The target was a DUF7768 domain-containing protein from Helicobacter, with this sequence: MIVFVCSPYLAVLQGRRKQKEALKQVYAYARAGSKAVKDMGYTPLSPVLCFRDVFNESIERDRALLGSSYLLRVSQGIMIVNTPYNKYSHGMKKEIELAKQLGLSIYECEYKE

The starting binder was this nanobody, numbered sequentially along its chain: EVQLVESGGGVVQPGRSLRLSCAASGFDFSFYRMSWVRQAPGKGLEWIGDIFHPENIDYNPSLKSLVTISRDDSTNTLYLQMNSLRAEDTAIYYCAKSSEQNPEVLDLWGKGTLVTVSS

Backbone model:
Amino acid sequence: MIVFVCSPYLAVLQGRRKQKEALKQVYAYARAGSKAVKDMGYTPLSPVLCFRDVFNESIERDRALLGSSYLLRVSQGIMIVNTPYNKYSHGMKKEIELAKQLGLSIYECEYKE
Amino acid sequence: EVQLVESGGGVVQPGRSLRLSCAASGFDFSFYRMSWVRQAPGKGLEWIGDIFHPENIDYNPSLKSLVTISRDDSTNTLYLQMNSLRAEDTAIYYCAKSSEQNPEVLDLWGKGTLVTVSS
């Protein structure tokens, strides 16, 4: 079972002024969600980790969003990483809405520092 | 018609308080870090502070005790509360929106509202 990892990116950049620290947090959220999926006995698929050092999210945002939608469509579940940034993330909102339309199994995990 | 419109400026006596508003339209206000910046006559821009969400407010250290920034996402409005106003607080006050990709870049500005602190 492939479970898509839904975690914030641009919203974290808005919430942390230092870009290097913000990116560390972005990847920490994605890894936490991926580990939660793995611990459930499923296969994690994180667009944040897949696209790391491949897409420049600041310049190629539309391409990254399209790629994320393709990854979601091949998944059977979605893991939502609960963070302070979720309600401010356009990408997560769109991914959750699409997951509901596709009838994916919905999971959540908490992030601990 | 993406825009920011400041209001609440005017002439005010020293020692009084003033609250400025910034109305946002044409974009999803809740997703962006918002800033207040001022420019005194004949001076450069002075950053006052910015806000994202609940615990995410930064202030210029020299102004921190004099100002409070808040926002109301239900009305798409940014606020600046200024207390104990002094003549040196006379300036044009601007609100600005961070860019989506880099919150250190301000890519949309209001026209500003003039505050004059005078007897």
């Amino acid at each position: 079972m492939i479970v898509f990892v839904c975690s914030p990116y641009l919203a974290v950049l808005q919430g942390r002024r230092k870009q290097k620290e913000a990116l560390k947090q972005v990847y920490a959220y994605a890894r936490a969600g991926s580990k939660a999926v793995k611990d459930m006995g499923y296969t994690p698929l994180s667009p944040v980790l897949c696209f790391r050092d491949v897409f420049n999210e600041s310049i190629e945002r539309d391409r990254a969003l399209l790629g994320s939608s393709y990854l979601l469509r091949v998944s059977q579940g979605i893991m939502i990483v609960n963070t302070p940034y979720n309600k401010y993330s356009h990408g997560m909102k769109k991914e959750i809405e699409l997951a509901k339309q596709l009838g994916l199994s919905i999971y959540e995990c908490e992030y601990k520092e | 018609e993406v825009q920011l419109v400041e209001s609440g400026g005017g002439v005010v006596q020293p020692g009084r308080s003033l609250r400025l508003s910034c109305a946002a339209s044409g974009f999803d206000f809740s997703f962006y870090r918002m800033s207040w910046v001022r420019q005194a006559p004949g001076k450069g821009l002075e950053w006052i502070g910015d806000i994202f969400h609940p615990e995410n407010i930064d202030y210029n250290p020299s102004l921190k005790s004099l100002v409070t920034i808040s926002r109301d996402d239900s009305t798409n409005t940014l606020y600046l509360q200024m207390n104990s106003l002094r003549a040196e607080d006379t300036a044009i006050y601007y609100c600005a929106k961070s860019s989506e990709q880099n919150p250190e870049v301000l890519d949309l500005w209001g026209k500003g509202t003039l505050v004059t602190v005078s007897s």

All structures and binding effects described here were predicted by computer, not measured in a laboratory.

The first candidate combined p.Phe52Trp in the binder's CDR2 loop with p.Glu100Arg in CDR3. The starting design, the initial template, could not be placed reliably on the target, so neither old residue had known contacts. The predicted effect of p.Phe52Trp+p.Glu100Arg was an impairment. The candidate's placement was also uncertain, and the larger ring could not be judged apart from the charge reversal. The template stayed unchanged.

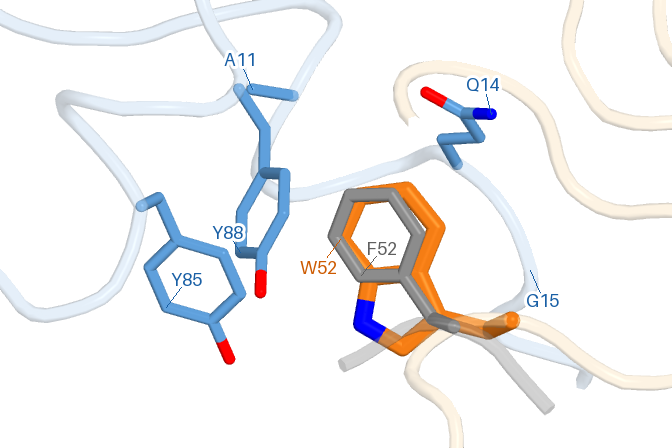
Close-up of p.Phe52Trp, with the old side chain gray, the new one orange, and target residues Ala11, Gln14, Gly15, Tyr85 and Tyr88 blue. In every panel, a dashed line is a polar contact in that particular model; the text goes by what most predictions agree on, which may be fewer bonds.

In CDR1, p.Arg33Tyr exchanged a flexible, positive side chain, its partners likewise unknown, for a neutral aromatic one. Predicted affinity moved downward, and arginine was kept. No dependable structure emerged to explain the loss.

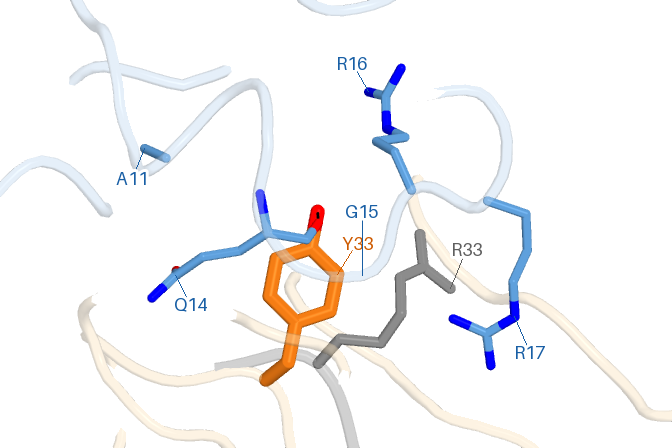
The p.Arg33Tyr site with target Ala11 and Gln14 through Arg17.

Also in CDR1, p.Phe31Gln put a polar amide in place of a hydrophobic ring with no assignable contacts. In silico, affinity improved over the template, and this candidate took its place. The binder now had a well-defined position, with Gln31 hydrogen bonding to the backbones of target Tyr88 and His90 and to the His90 side chain, against which it also rested. This patch probably suited a side chain with a polar end better than a wholly hydrophobic one.

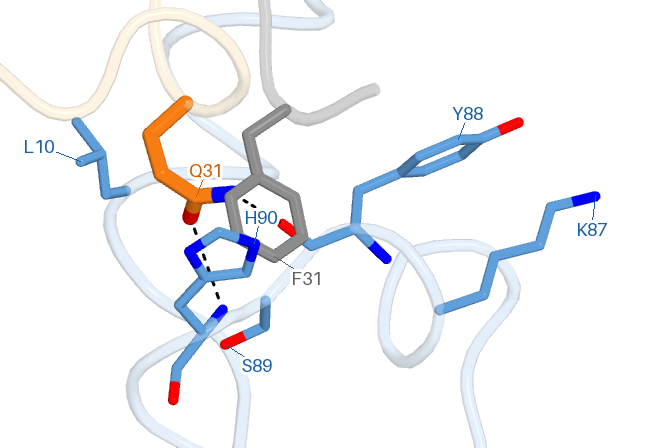
The p.Phe31Gln site with target Leu10 and Lys87 through His90.

The next candidate carried p.Tyr32Asn+p.Asn56Asp. Binder Tyr32, in CDR1, had leaned on target Leu10, while binder Asn56, in CDR2, had hydrogen bonded to the backbone of target Gly15. The prediction was a large impairment, and neither substitution was kept. The complex could no longer be modelled reliably. Asparagine offers a leucine little hydrophobic surface, and aspartate lacks the amide's hydrogen bond donor, so either change could have been responsible.

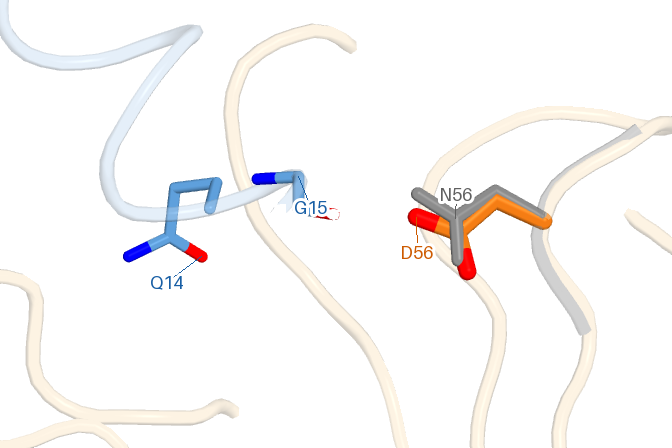
The p.Asn56Asp site, overlaid on the earlier design's pose, with target Gln14 and Gly15.

With p.His53Leu, a branched aliphatic side chain replaced a CDR2 ring that had lain against target Tyr88. Computed affinity moved sharply downward, so histidine stayed. The candidate had no clear placement, suggesting that hydrophobic bulk could not stand in for histidine's flat, polar ring.

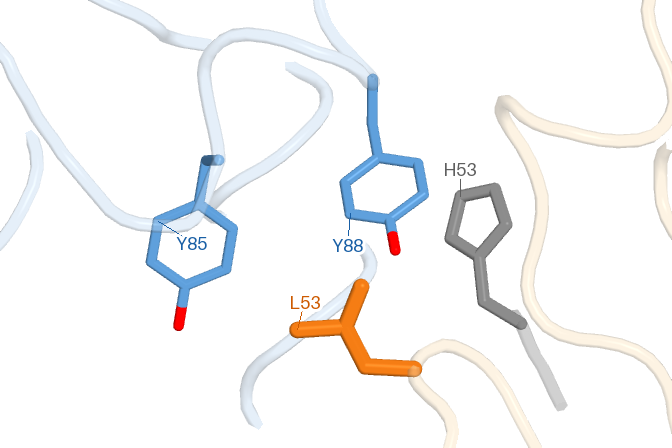
The p.His53Leu site with target Tyr85 and Tyr88.

The substitution p.Ser99Tyr enlarged a CDR3 residue whose backbone had hydrogen bonded to target Gln14. Modelled affinity declined steeply relative to the template, which was retained. No trustworthy contacts remained to inspect. Since tyrosine has the same backbone groups as serine, the likely trouble was fitting its ring without displacing the loop.

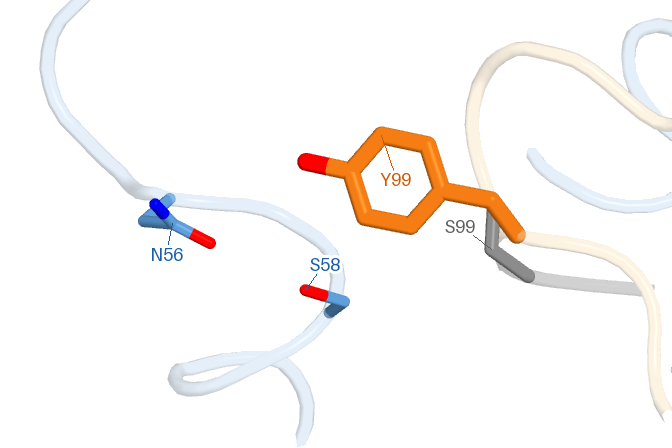
The p.Ser99Tyr site with target Asn56 and Ser58.

Further along CDR3, p.Pro103Ala removed a rigid ring that had touched target Leu13 and Arg17. This was a predicted improvement, and it entered the template. Ala103 kept only the Arg17 contact, but neighbouring binder Glu104 gained a salt bridge with target Lys18. Releasing proline's hold on the backbone may have let those charges meet.

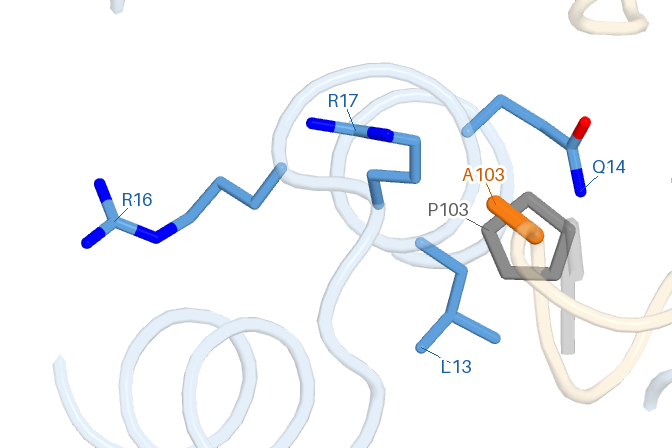
The p.Pro103Ala site with target Leu13, Gln14, Arg16 and Arg17.

Back in CDR1, p.Ser30Gln lengthened a side chain that had hydrogen bonded to target His90. Expected affinity moved downward, and serine remained. Gln30 preserved that bond, and binder Trp47 now met target Arg17. However, binder Gln31 lost its bonds to the target's Tyr88 backbone and His90 side chain, and binder Tyr32 left target Leu10. The longer residue apparently kept its own partner at its neighbours' expense.

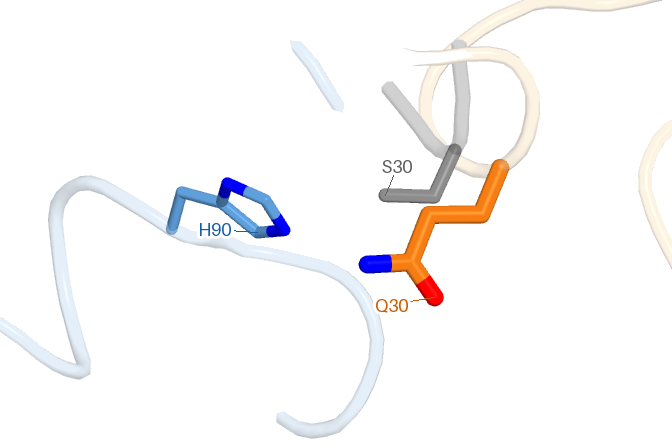
The p.Ser30Gln site with target His90.

The p.Arg33Gln candidate neutralised a CDR1 residue that had made two hydrogen bonds with target Gln14, one through its own backbone and one to the target's. Arg33 had also lain against target Arg17 despite their like charges. In silico, affinity fell far below the template's, and the substitution was dropped. The binding arrangement became uncertain, so arginine's reach and bonding probably outweighed any repulsion.

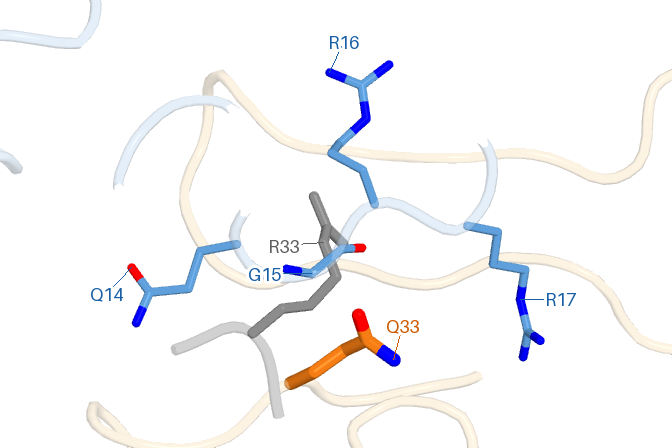
The p.Arg33Gln site with target Gln14 through Arg17.

In CDR3, p.Ser98Ala took the hydroxyl from a residue that had only grazed target Gln14. The prediction was a wash, and the template kept serine. Ala98 made the same marginal contact, consistent with a minor role for the hydroxyl. A salt bridge between binder Asp58 and target Arg17 disappeared without evident cost.

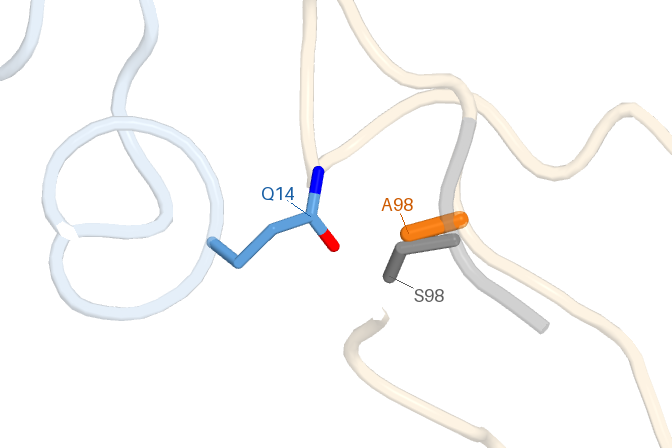
The p.Ser98Ala site with target Gln14.

Two CDR3 neighbours changed in p.Glu100Pro+p.Gln101Tyr. Both had rested on Ser58 in a target loop; Glu100 had also formed a salt bridge with target Arg61, and the Gln101 backbone had bonded to target Gln19. Predicted affinity moved upward, making this the template. The salt bridge was gone, but the other contacts persisted and the Pro100 backbone gained a hydrogen bond to target Gln14. Binder Arg33 and Asp50 also settled against target Gln14 and Arg17, respectively. Proline may have steadied the loop, though neither substitution could be credited alone.

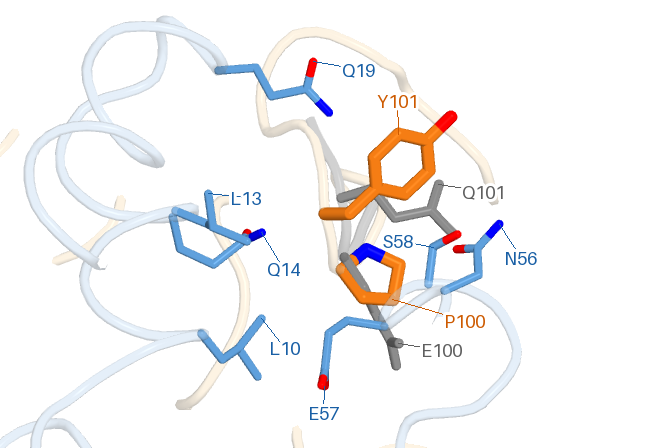
The p.Glu100Pro+p.Gln101Tyr sites with target residues including Gln14, Gln19 and Ser58.

Then p.Tyr101Asp placed a short acid where the new tyrosine had touched target Ser58 and bonded through its backbone to target Gln19. Computed affinity improved over the template, and aspartate was carried forward. Its backbone bonded to both Gln19 and Ser58, and it contacted target Ile59, although the packing just gained by binder Arg33 and Asp50 was lost. The smaller residue perhaps let CDR3 fit more snugly along the target loop.

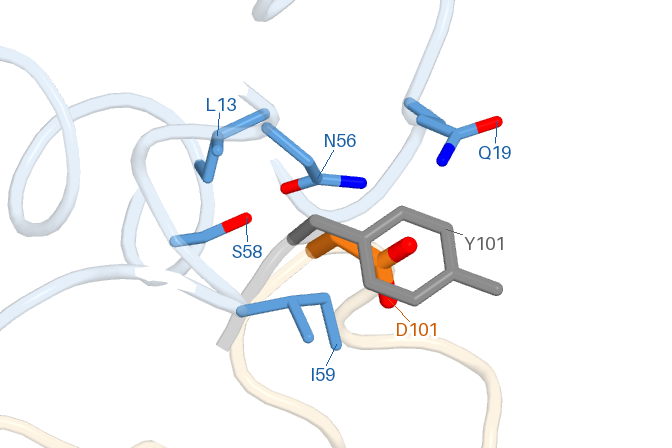
The p.Tyr101Asp site with target Leu13, Gln19, Asn56, Ser58 and Ile59.

The pair p.His53Phe+p.Asp101Tyr spanned CDR2 and CDR3. Binder His53 had both touched and hydrogen bonded to target Tyr88, while Asp101 had engaged target Gln19, Ser58 and Ile59. An impairment was predicted, and the template stood. Phe53 met target Tyr85 and Tyr88 without a hydrogen bond, and Tyr101 spread across target Tyr9, Leu10, Leu13, Glu57 and Ser58. Meanwhile, binder Gln31 lost its bonds to the target backbone, and binder Tyr32 lost its contact with Leu10. Broader packing seemingly failed to repay these losses, though the two substitutions' shares were unresolved.

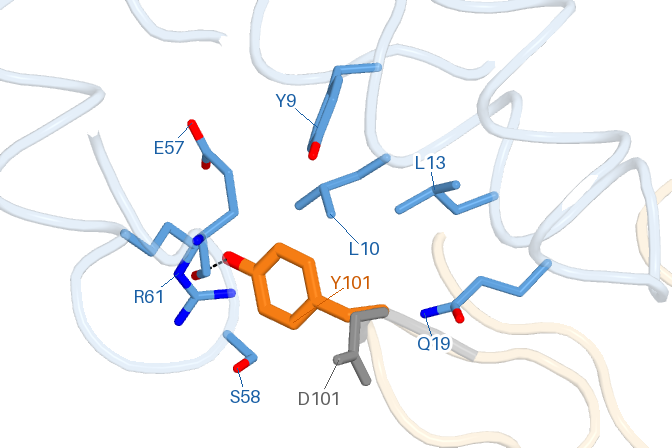
The p.Asp101Tyr site with target residues including Tyr9, Leu10, Leu13, Glu57 and Ser58.

With p.Phe52Met, a flexible chain replaced the CDR2 ring nestled among target Ala11, Gln14, Gly15 and Tyr88, all in helices. Modelled affinity moved far downward, and phenylalanine was retained. No convincing complex formed in the model. Methionine, though hydrophobic, probably lacked the rigid, flat shape needed to span those residues.

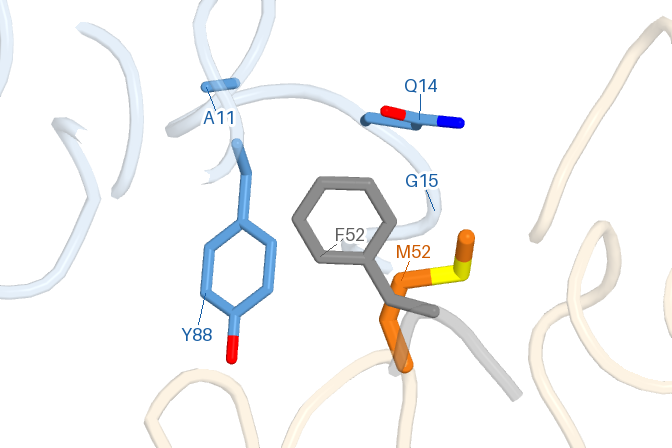
The p.Phe52Met site with target Ala11, Gln14, Gly15 and Tyr88.

The substitution p.Asn102Asp added negative charge, with little change in shape, to a CDR3 residue lying against target Gln19. In silico, affinity declined greatly relative to the template, so asparagine stayed. The binder's position became indeterminate, leaving the cause open. Repulsion from its own Asp101 and Glu104 might have distorted the loop.

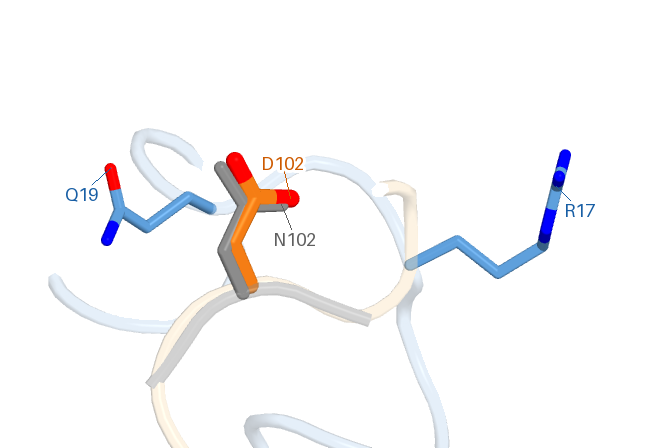
The p.Asn102Asp site, overlaid on the earlier design's pose, with target Arg17 and Gln19.

In CDR1, p.Ser30Met swapped the hydroxyl bonded to target His90 for a long nonpolar side chain. The prediction was an impairment, and serine was kept. Met30 touched target Tyr88 instead, and binder Gln31 again lost its bonds to the Tyr88 backbone and His90 side chain. Despite some new packing nearby, the shared losses with glutamine and methionine suggested that extra length here disturbed CDR1.

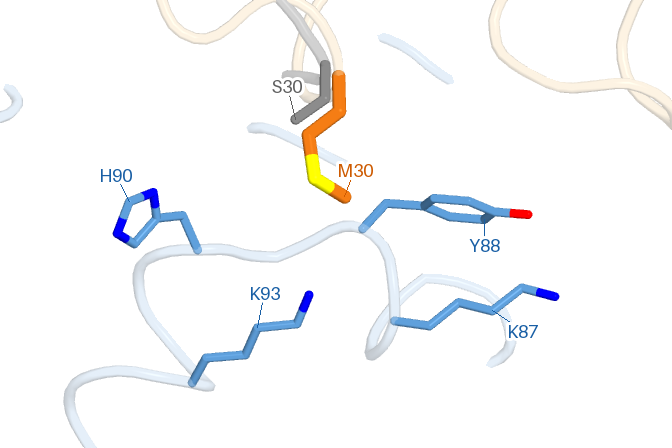
The p.Ser30Met site with target Lys87, Tyr88, His90 and Lys93.

The p.Arg33Leu candidate put a hydrophobic branch where the CDR1 arginine had bonded to target Gln14 and flanked target Arg17. Expected affinity dropped sharply, leaving the template unchanged. The binder could not be positioned with confidence. With tyrosine and glutamine also unfavourable, this site seemed to need arginine's combination of length, charge and hydrogen bond donors.

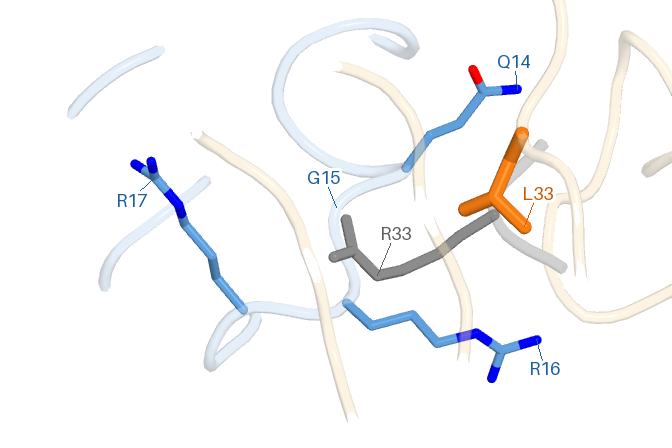
The p.Arg33Leu site with target Gln14 through Arg17.

With p.Gln31Tyr, a ring returned to the CDR1 position whose amide had bonded to target Tyr88 and His90. Computed affinity was on par with the template, which kept glutamine. Tyr31 lacked those bonds, and binder Asp28 lost its own to His90. In exchange, Tyr31 lay against target Leu10 and His90, and binder Tyr32 reached target Gln14. Packing by this partly polar ring apparently offset the missing bonds.

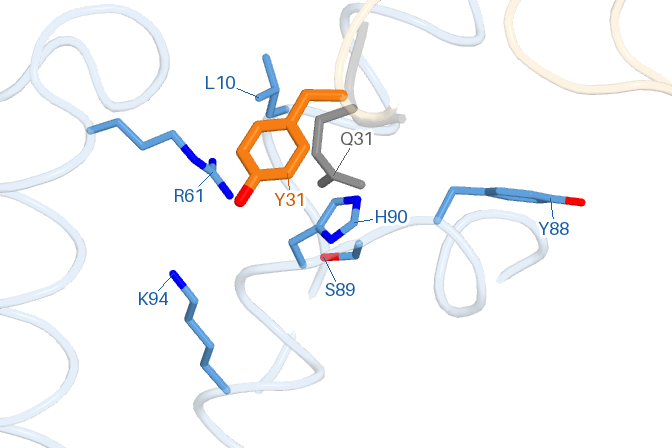
The p.Gln31Tyr site with target residues including Leu10, Tyr88 and His90.

The best design overall carried p.Phe31Gln+p.Glu100Pro+p.Gln101Asp+p.Pro103Ala, had a confidently modelled interface, and was predicted to bind far better than the start. Its sequence was: EVQLVESGGGVVQPGRSLRLSCAASGFDFSQYRMSWVRQAPGKGLEWIGDIFHPENIDYNPSLKSLVTISRDDSTNTLYLQMNSLRAEDTAIYYCAKSSPDNAEVLDLWGKGTLVTVSS

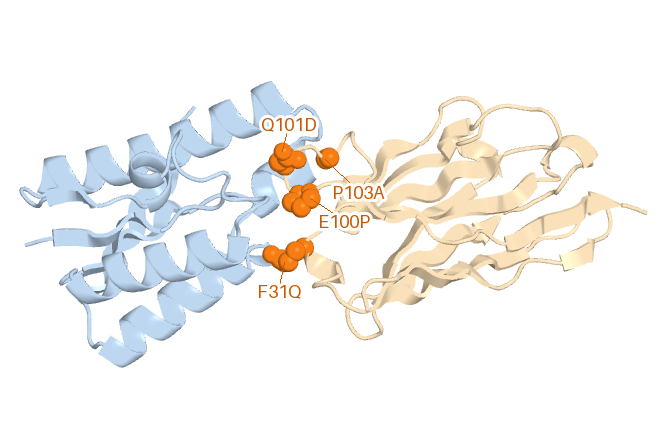
The whole final complex, with the target pale blue, the binder pale orange, and side chains differing from the start as orange spheres.

Taken together, the predictions favoured a binder that engaged this target with all three loops. Around target Tyr88 and His90, they preferred a small serine at binder position 30, glutamine or tyrosine at 31, and histidine's polar ring at 53. Along the target stretch from Leu10 to Gly15, the interface rested on binder Phe52 and Arg33, accompanied by Tyr32 and Asn56. Acidic residues met the target's basic loop, with binder Asp50 and Asp58 pairing with Arg17, and binder Glu104 with Lys18. In CDR3, which bonded largely through its backbone, the predictions favoured compact residues: Ser99, Asp101, a neutral Asn102 and Ala103, alongside Pro100, which was never tested alone.

The changes to avoid, by the same predictions, were longer side chains at binder position 30, a bulky ring at 99, negative charge at 102, aliphatic replacements for the rings at 52 and 53, and removal of Arg33, even though it sat beside a like charge on the target.